An antibody Fv against a bacterial Fe(2+)-trafficking protein

Our target is a small bacterial Fe(2+)-trafficking protein. The site combines a helical surface, bearing aromatic and aliphatic side chains, with neighbouring loops.

Here is the target: MSFTCKRCGQNEGQFEKTPYPGPYGSTILENTCQSCWNEWFDASLIMLNEYRMNLLDPRHAELYDRQMLAFLGLSESEEDDPNLILKPPENPPH

And here is the starting antibody Fv: VH: QVQLVQSGAEVKKPGASVKVSCKASGYTFTDADINWMRQAPGQGLEWMGWIDPDSGETTYADKFQGRVTFTLDTSISTAYMELSRLRSDDTAVYYCARDSGKWLADLGVFFIWGQGTLVTVSS VL: DVVMTQSPLSLPVTLGQPASISCRSSQSLENENYSKNLHWYLQKPGQSPQLLIYLAFVHASGVPDRFSGSGSGTDFTLKISRVEAEDVGVYYCMQDVTEPYTFGQGTKLEIK

In silico complex, binder last:
């Protein structure tokens, strides 16, 4: 019982099943609480809409995944990633 | 480019069965579910269920349970819908559609639709 | 089953004028995974449906900026800021919060 959210530091709110199946599914399950996931998801919808991303395009899906990892504090080097097209959302609009 | 191409129109008598094909191209067939809908002439859309090409798992709307069967031939990236014991009120255009796939799991949003297959059931 | 009710069912609009379509559900469209399980499709005359807006407000690929979606809970709206001739067709809302997935009755948009 050693859950700690990598983004907010809380020890509660771990998922029972990953909310994001795929190559990062276990990483999110082990390291992201429900509250932080919901914040990412809401921010991600704004990002998808603003940049008109087509997630049927694998290149856009890869960019989505990179933004997700950075937002959730799960990327290895988030400070100097010049290949990010989008800034991680800091706050959702009111 | 992602595309779903369906088989041609069918005319059937009551009591018969029909099998509609849906051939996928432009993506990995096992990456997304295939959903089936129908639309009676001059009417709205009705969801029939889905099939997961990766696992073979199916779900059927209760209205069609026992009469509809979804199957696959993954070697040709094709899904099938078979509806049995046809009645005149089964006359409709039948659509296949793919959802978001693995990226947005459990999201039943239909990003790409087939062109539709008219099935006419008349005595 | 979740009942989806659209208003109006018939929508004659003058070219260049705004249009608004309402969709109301019989229960909240929030579930454990998503907060806005409401999607909009357009079926142009003689064509299969096409996705316009998903998750209440996200544009599908290629959808013009004049379309916008909003709403939450049980009450959702699709707006067209300036109607063009190519916007003619039947608009459907759909929920996927619970199976069976259900559609609204459709709103037929016409140019008057």
């Amino acid at each position: 019982m050693s859950f700690t959210c990598k983004r907010c530091g809380q020890n509660e709110g771990q998922f029972e099943k990953t909310p994001y199946p795929g190559p990062y599914g276990s990483t999110i399950l082990e390291n992201t609480c429900q509250s932080c996931w919901n914040e990412w998801f809401d921010a991600s919808l704004i990002m998808l809409n603003e940049y008109r991303m087509n997630l049927l395009d694998p290149r856009h899906a890869e960019l989505y995944d990179r933004q997700m990892l950075a937002f959730l504090g799960l990327s290895e080097s988030e400070e100097d990633d010049p290949n990010l097209i989008l800034k991680p959302p800091e706050n959702p609009p009111h | 480019q992602v595309q779903l191409v369906q088989s041609g129109a069918e005319v059937k008598k009551p009591g018969a069965s029909v099998k509609v094909s849906c051939k996928a191209s432009g993506y990995t067939f096992t990456d997304a579910d295939i959903n089936w809908m129908r639309q009676a002439p001059g009417q709205g859309l009705e969801w029939m269920g889905w099939i997961d090409p990766d696992s073979g798992e199916t779900t059927y709307a209760d209205k069609f349970q026992g009469r509809v069967t979804f199957t696959l031939d993954t070697s040709i990236s094709t899904a099938y819908m078979e509806l049995s014991r046809l009645r005149s009120d089964d006359t409709a255009v039948y659509y296949c559609a793919r959802d978001s796939g693995k990226w947005l799991a459990d999201l039943g949003v239909f990003f790409i639709w087939g062109q539709g297959t008219l099935v006419t059931v008349s005595s | 089953d979740v009942v989806m009710t659209q208003s109006p069912l018939s929508l004659p609009v003058t070219l260049g004028q705004p249009a608004s379509i309402s969709c109301r559900s019989s229960q909240s469209l929030e579930n454990e995974n998503y907060s806005k399980n409401l999607h909009w499709y357009l079926q142009k005359p003689g064509q299969s449906p096409q996705l316009l807006i998903y998750l209440a407000f996200v544009h599908a690929s290629g959808v013009p900026d004049r379309f916008s979606g909003s709403g939450s809970g049980t009450d959702f709206t699709l707006k067209i800021s300036r109607v063009e001739a190519e916007d003619v067709g039947v608009y459907y809302c759909m929920q996927d919060v619970t199976e069976p997935y259900t559609f609204g009755q459709g709103t037929k948009l016409e140019i008057k």

Every structure and binding effect we discuss is computed; none is measured. Binder residues carry the label VH or VL, and numbering runs sequentially along each chain.

We begin with VL E99D in CDR-L3, where the glutamate has no steady contact with the target. With this substitution, predicted binding is essentially unaffected. The aspartate finds no partner either, which may explain the indifference, although VH Trp103 loses a hydrogen bond to target Tyr20. We keep the starting design.

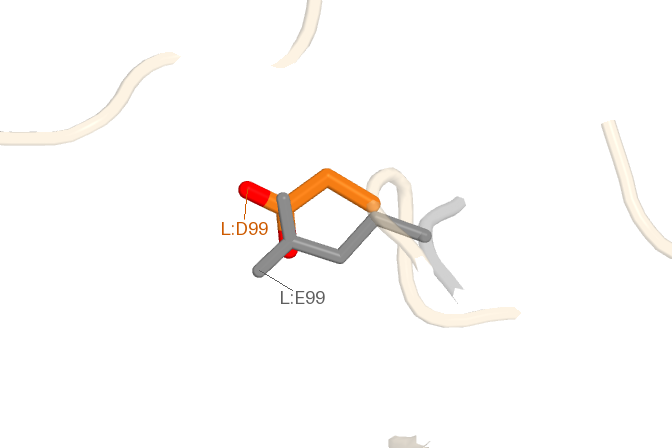
VL E99D, with the old side chain gray and the new one orange; target residues, blue in close-ups, are too distant to appear. Each close-up shows one of several predicted models, with close polar atoms joined by dashes; some don't hold up in repeat predictions, and the text doesn't count them.

Next comes VL V58Y in CDR-L2, where valine rests against target Leu45. This variant's affinity is estimated to be far lower than that of the best design so far. No reliable pose emerges, so we can only suspect that the ring is too bulky.

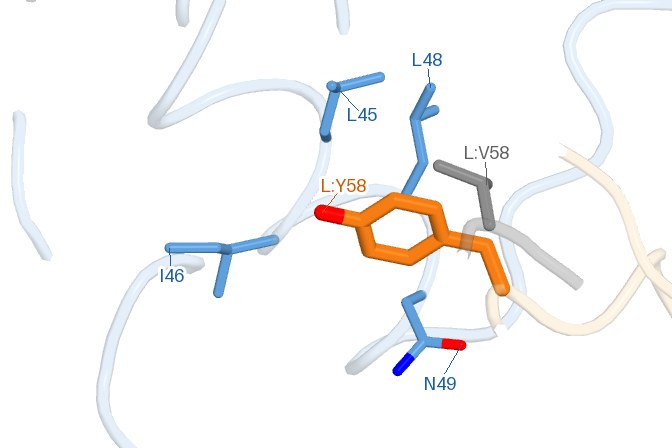
VL V58Y with target Leu45, Ile46, Leu48 and Asn49.

VL F57M replaces the neighbouring phenylalanine, which also touches target Leu45. It yields a binder predicted to grip more firmly, and we carry it forward. Methionine keeps that contact, and its backbone hydrogen-bonds to target Asn49. Elsewhere, VL Asn33 engages target Pro19 and Trp37, and VH Leu104 reaches target Tyr64, while VH Trp103 leaves target Tyr20. A flexible side chain may let the whole interface settle differently.

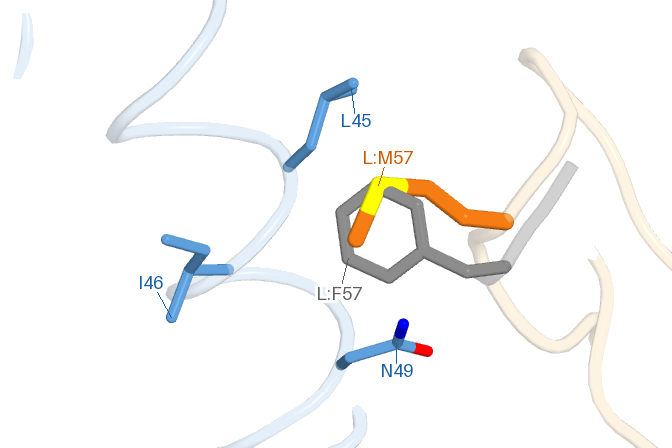
VL F57M beside target Leu45, Ile46 and Asn49.

In CDR-L1, VL S35P replaces a serine lying against target Phe41. For this variant, binding is expected to deteriorate. Proline preserves the contact, but VL Asn33 loses its hold on target Pro19 and Trp37, suggesting that the constrained backbone disturbs the loop.

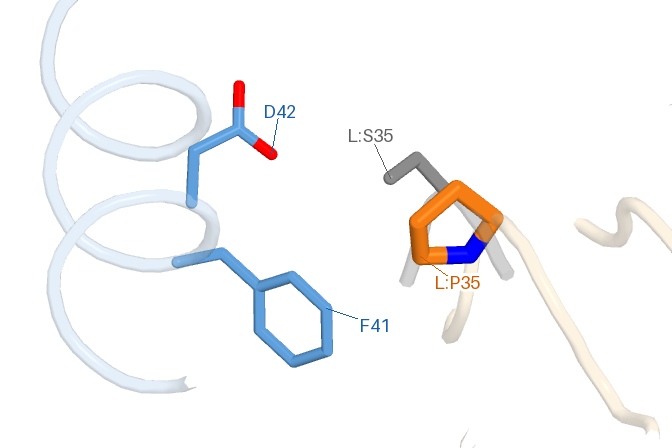
VL S35P with target Phe41 and Asp42.

Now to CDR-H3 and VH A105L, where alanine touches target Tyr20 and Pro21. Next to the best design so far, this variant is predicted to bind better, so we adopt it. Leucine contacts target Tyr20, Leu55 and Tyr64, and VL Tyr54 also meets that target leucine. The longer side chain probably fills a hydrophobic space that alanine leaves open.

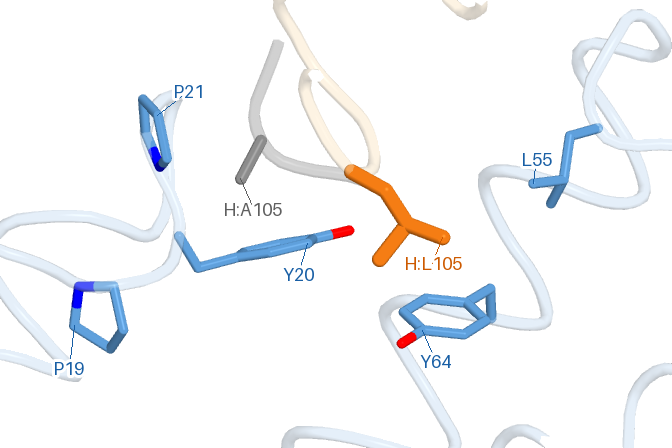
VH A105L among target Pro19, Tyr20, Pro21, Leu55 and Tyr64.

VL M57S replaces the methionine whose side chain meets target Leu45 and whose backbone bonds to target Asn49. Here, predicted binding suffers badly. Serine retains the hydrogen bond but loses the packing, and a new contact between VL Glu32 and target Lys17 does not compensate. The nonpolar side chain appears to matter.

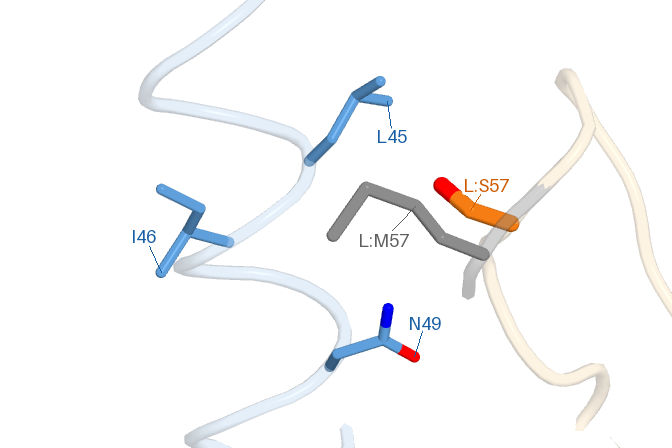
VL M57S with target Leu45, Ile46 and Asn49.

VL M57F puts phenylalanine back in place of that methionine against target Leu45. Its affinity is estimated to be lower than that of the best design so far. The backbone bond to target Asn49 survives, but this time the ring misses the leucine. Methionine seems to fit this helix better than a rigid ring does.

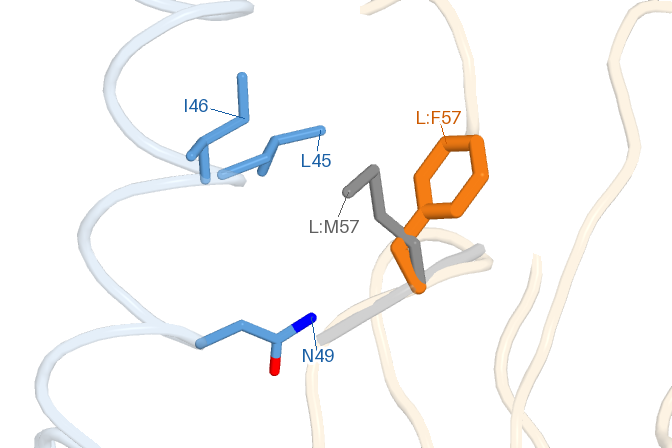
VL M57F near target Leu45, Ile46 and Asn49.

VH L105V shortens the side chain touching target Tyr20, Leu55 and Tyr64. It yields a binder modelled to grip much less firmly. Valine trades those partners for target Pro21, while VH Trp103 picks up target Leu55. Like alanine, valine presumably lacks the reach.

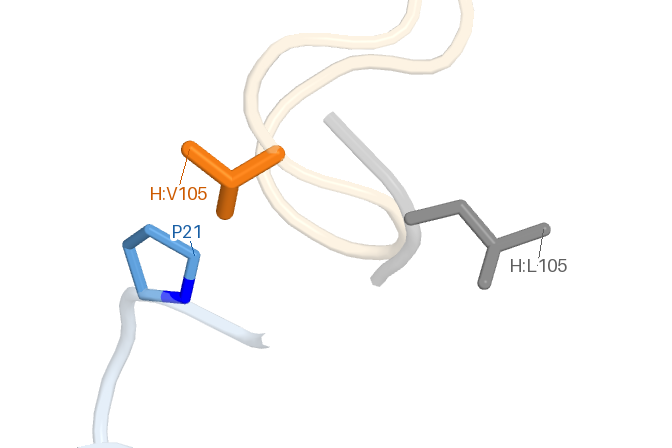
VH L105V with target Pro21, the old binder laid onto the new pose.

VL Y34M replaces a CDR-L1 tyrosine that leans on target Phe41. For this variant, binding is expected to persist about unchanged. Methionine makes the same contact, so an aromatic partner may be unnecessary. We keep the tyrosine.

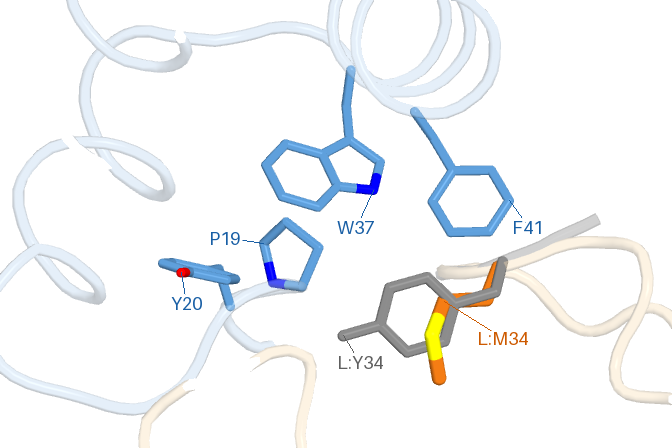
VL Y34M with target Pro19, Tyr20, Trp37 and Phe41.

Nearby, VL E32Q neutralizes a glutamate that only grazes target Phe15 and Gln34. Next to the best design so far, it is predicted to bind about equally well. Glutamine makes a backbone hydrogen bond to target Gln34, but the charge seems to matter little in this setting. Glutamate stays.

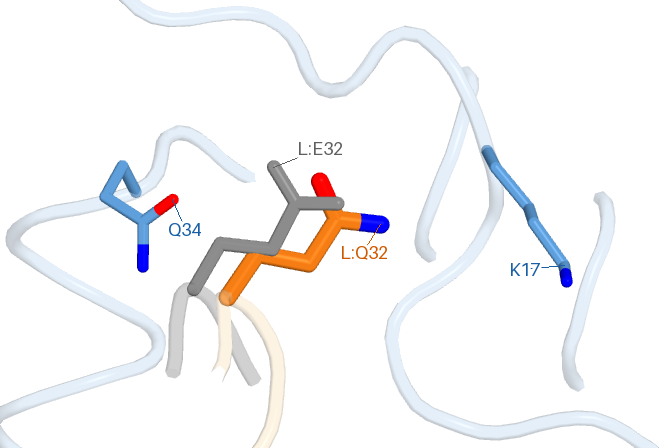
VL E32Q beside target Lys17 and Gln34.

VL V58M lengthens the valine that now sits against target Leu45 and Leu48. With this substitution, computed binding suffers greatly. The pose is too uncertain to read contacts from; perhaps even a flexible chain needs more room than is available.

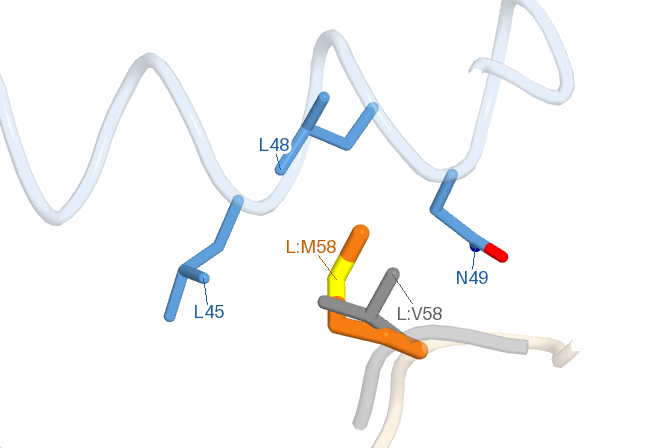
VL V58M with target Leu45, Leu48 and Asn49.

VL V58N puts an amide where valine meets those same two target leucines. Its affinity is estimated to be far below that of the best design so far. Again we have no dependable pose. Asparagine is close to valine in size, so the likely problem is burying a polar group against hydrocarbon.

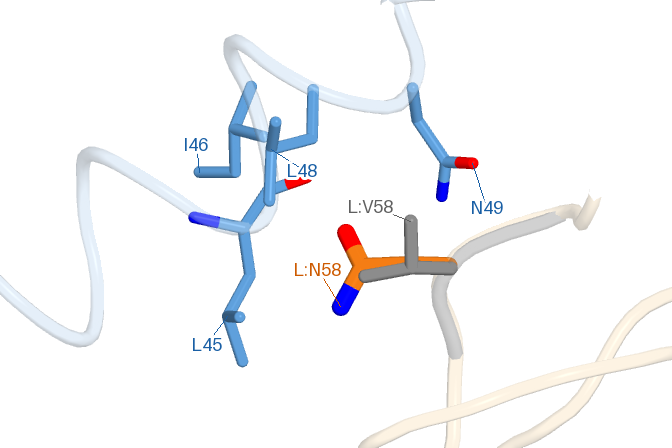
VL V58N laid onto the earlier design's pose, with target Leu45, Ile46, Leu48 and Asn49.

VL S35D adds a charge where serine now just brushes target Phe41 and Asp42. It yields a binder predicted to grip far less firmly, with no trustworthy pose. Repulsion from the target aspartate is plausible. Together with the proline trial, this suggests a preference for a small, neutral residue that leaves the backbone free.

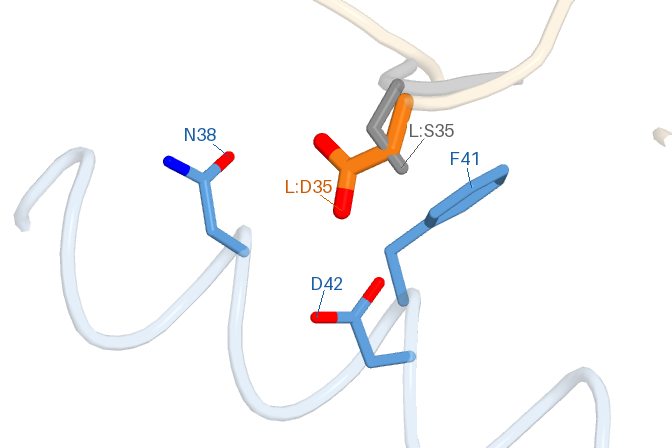
VL S35D laid onto the earlier design's pose, with target Asn38, Phe41 and Asp42.

Back in CDR-H3, VH W103M replaces a tryptophan now resting on target Ala61. For this variant, modelled binding remains much the same. Methionine touches target Pro23 instead, apparently exchanging one modest contact for another. We retain the tryptophan.

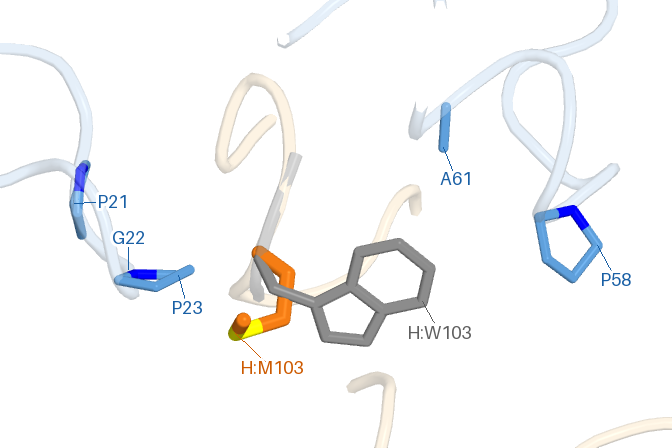
VH W103M with target Pro21, Gly22, Pro23, Pro58 and Ala61.

VL N33F changes the CDR-L1 asparagine that touches target Pro19 and makes a backbone hydrogen bond to target Trp37. Next to the best design so far, this variant is predicted to bind better, and we carry it forward. Phenylalanine keeps both interactions and adds target Phe15, Lys17 and Thr18. Its broad ring probably covers loop surface that the small amide leaves exposed.

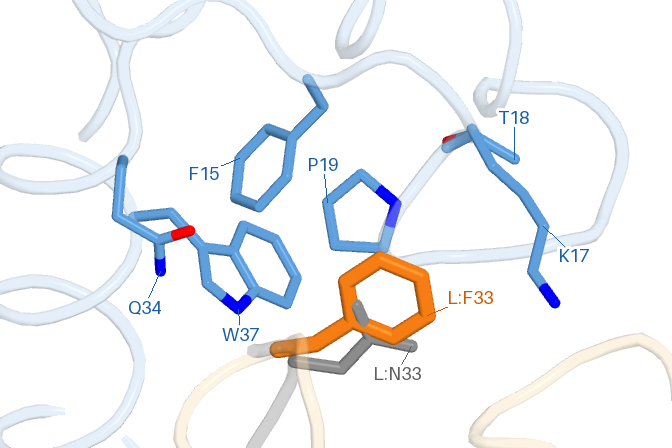
VL N33F among target Phe15, Lys17, Thr18, Pro19, Gln34 and Trp37.

VL V58I adds one carbon to the valine against target Leu45 and Leu48. In this trial, predicted binding suffers, so valine stays. Isoleucine keeps both partners and adds target Asn49, while VH Leu104 gains target Tyr64. These contacts do not explain the loss, though crowding would agree with the tyrosine and methionine results here.

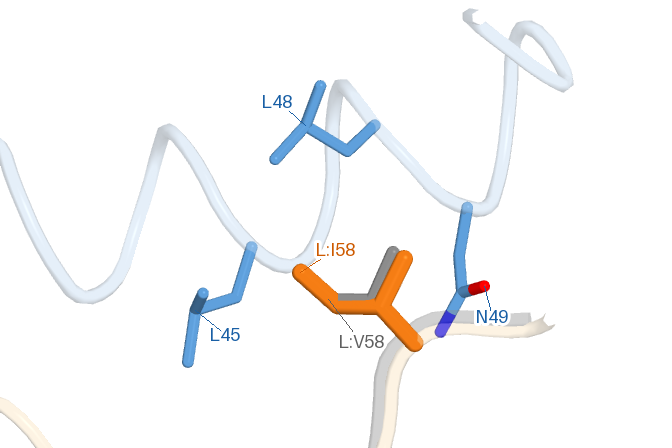
VL V58I with target Leu45, Leu48 and Asn49.

The best design overall therefore combines VL F57M, VH A105L and VL N33F. It has a confidently modelled interface and is predicted to bind far better than the start.

Here is its sequence: VH: QVQLVQSGAEVKKPGASVKVSCKASGYTFTDADINWMRQAPGQGLEWMGWIDPDSGETTYADKFQGRVTFTLDTSISTAYMELSRLRSDDTAVYYCARDSGKWLLDLGVFFIWGQGTLVTVSS VL: DVVMTQSPLSLPVTLGQPASISCRSSQSLENEFYSKNLHWYLQKPGQSPQLLIYLAMVHASGVPDRFSGSGSGTDFTLKISRVEAEDVGVYYCMQDVTEPYTFGQGTKLEIK

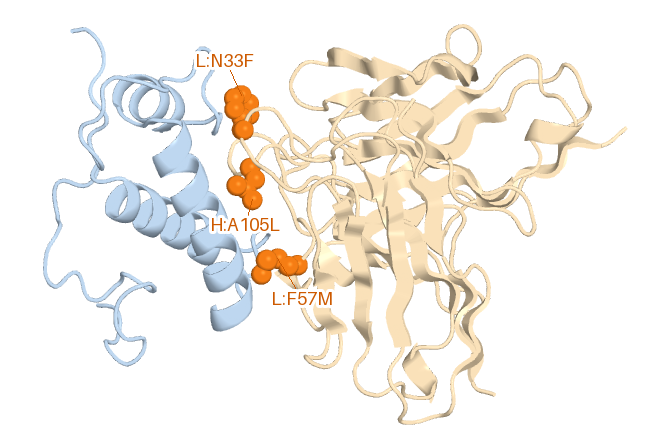
The whole final complex, target pale blue and binder pale orange, with side chains that differ from the start as orange spheres.

So what does this target want? The predictions favor hydrophobic side chains matched to the space available: a flexible methionine at VL 57 against target Leu45, a compact valine at VL 58 against target Leu45 and Leu48, a leucine at VH 105 reaching target Tyr20 and Tyr64, and a phenylalanine at VL 33 across the target loop from Phe15 to Pro19.

Around these, VL His59 hydrogen-bonds to target Asn49, VL Asp65 forms a salt bridge with target Arg52, and VH Phe111 and VH Ile112 cover target Leu56, though no trial tests their importance. VL 32, VL 34, VL 99 and VH 103 each tolerate the one alternative tried.

The predictions argue against larger or polar residues at VL 58, serine or phenylalanine at VL 57, shorter side chains at VH 105, and proline or aspartate at VL 35, where they favor keeping serine.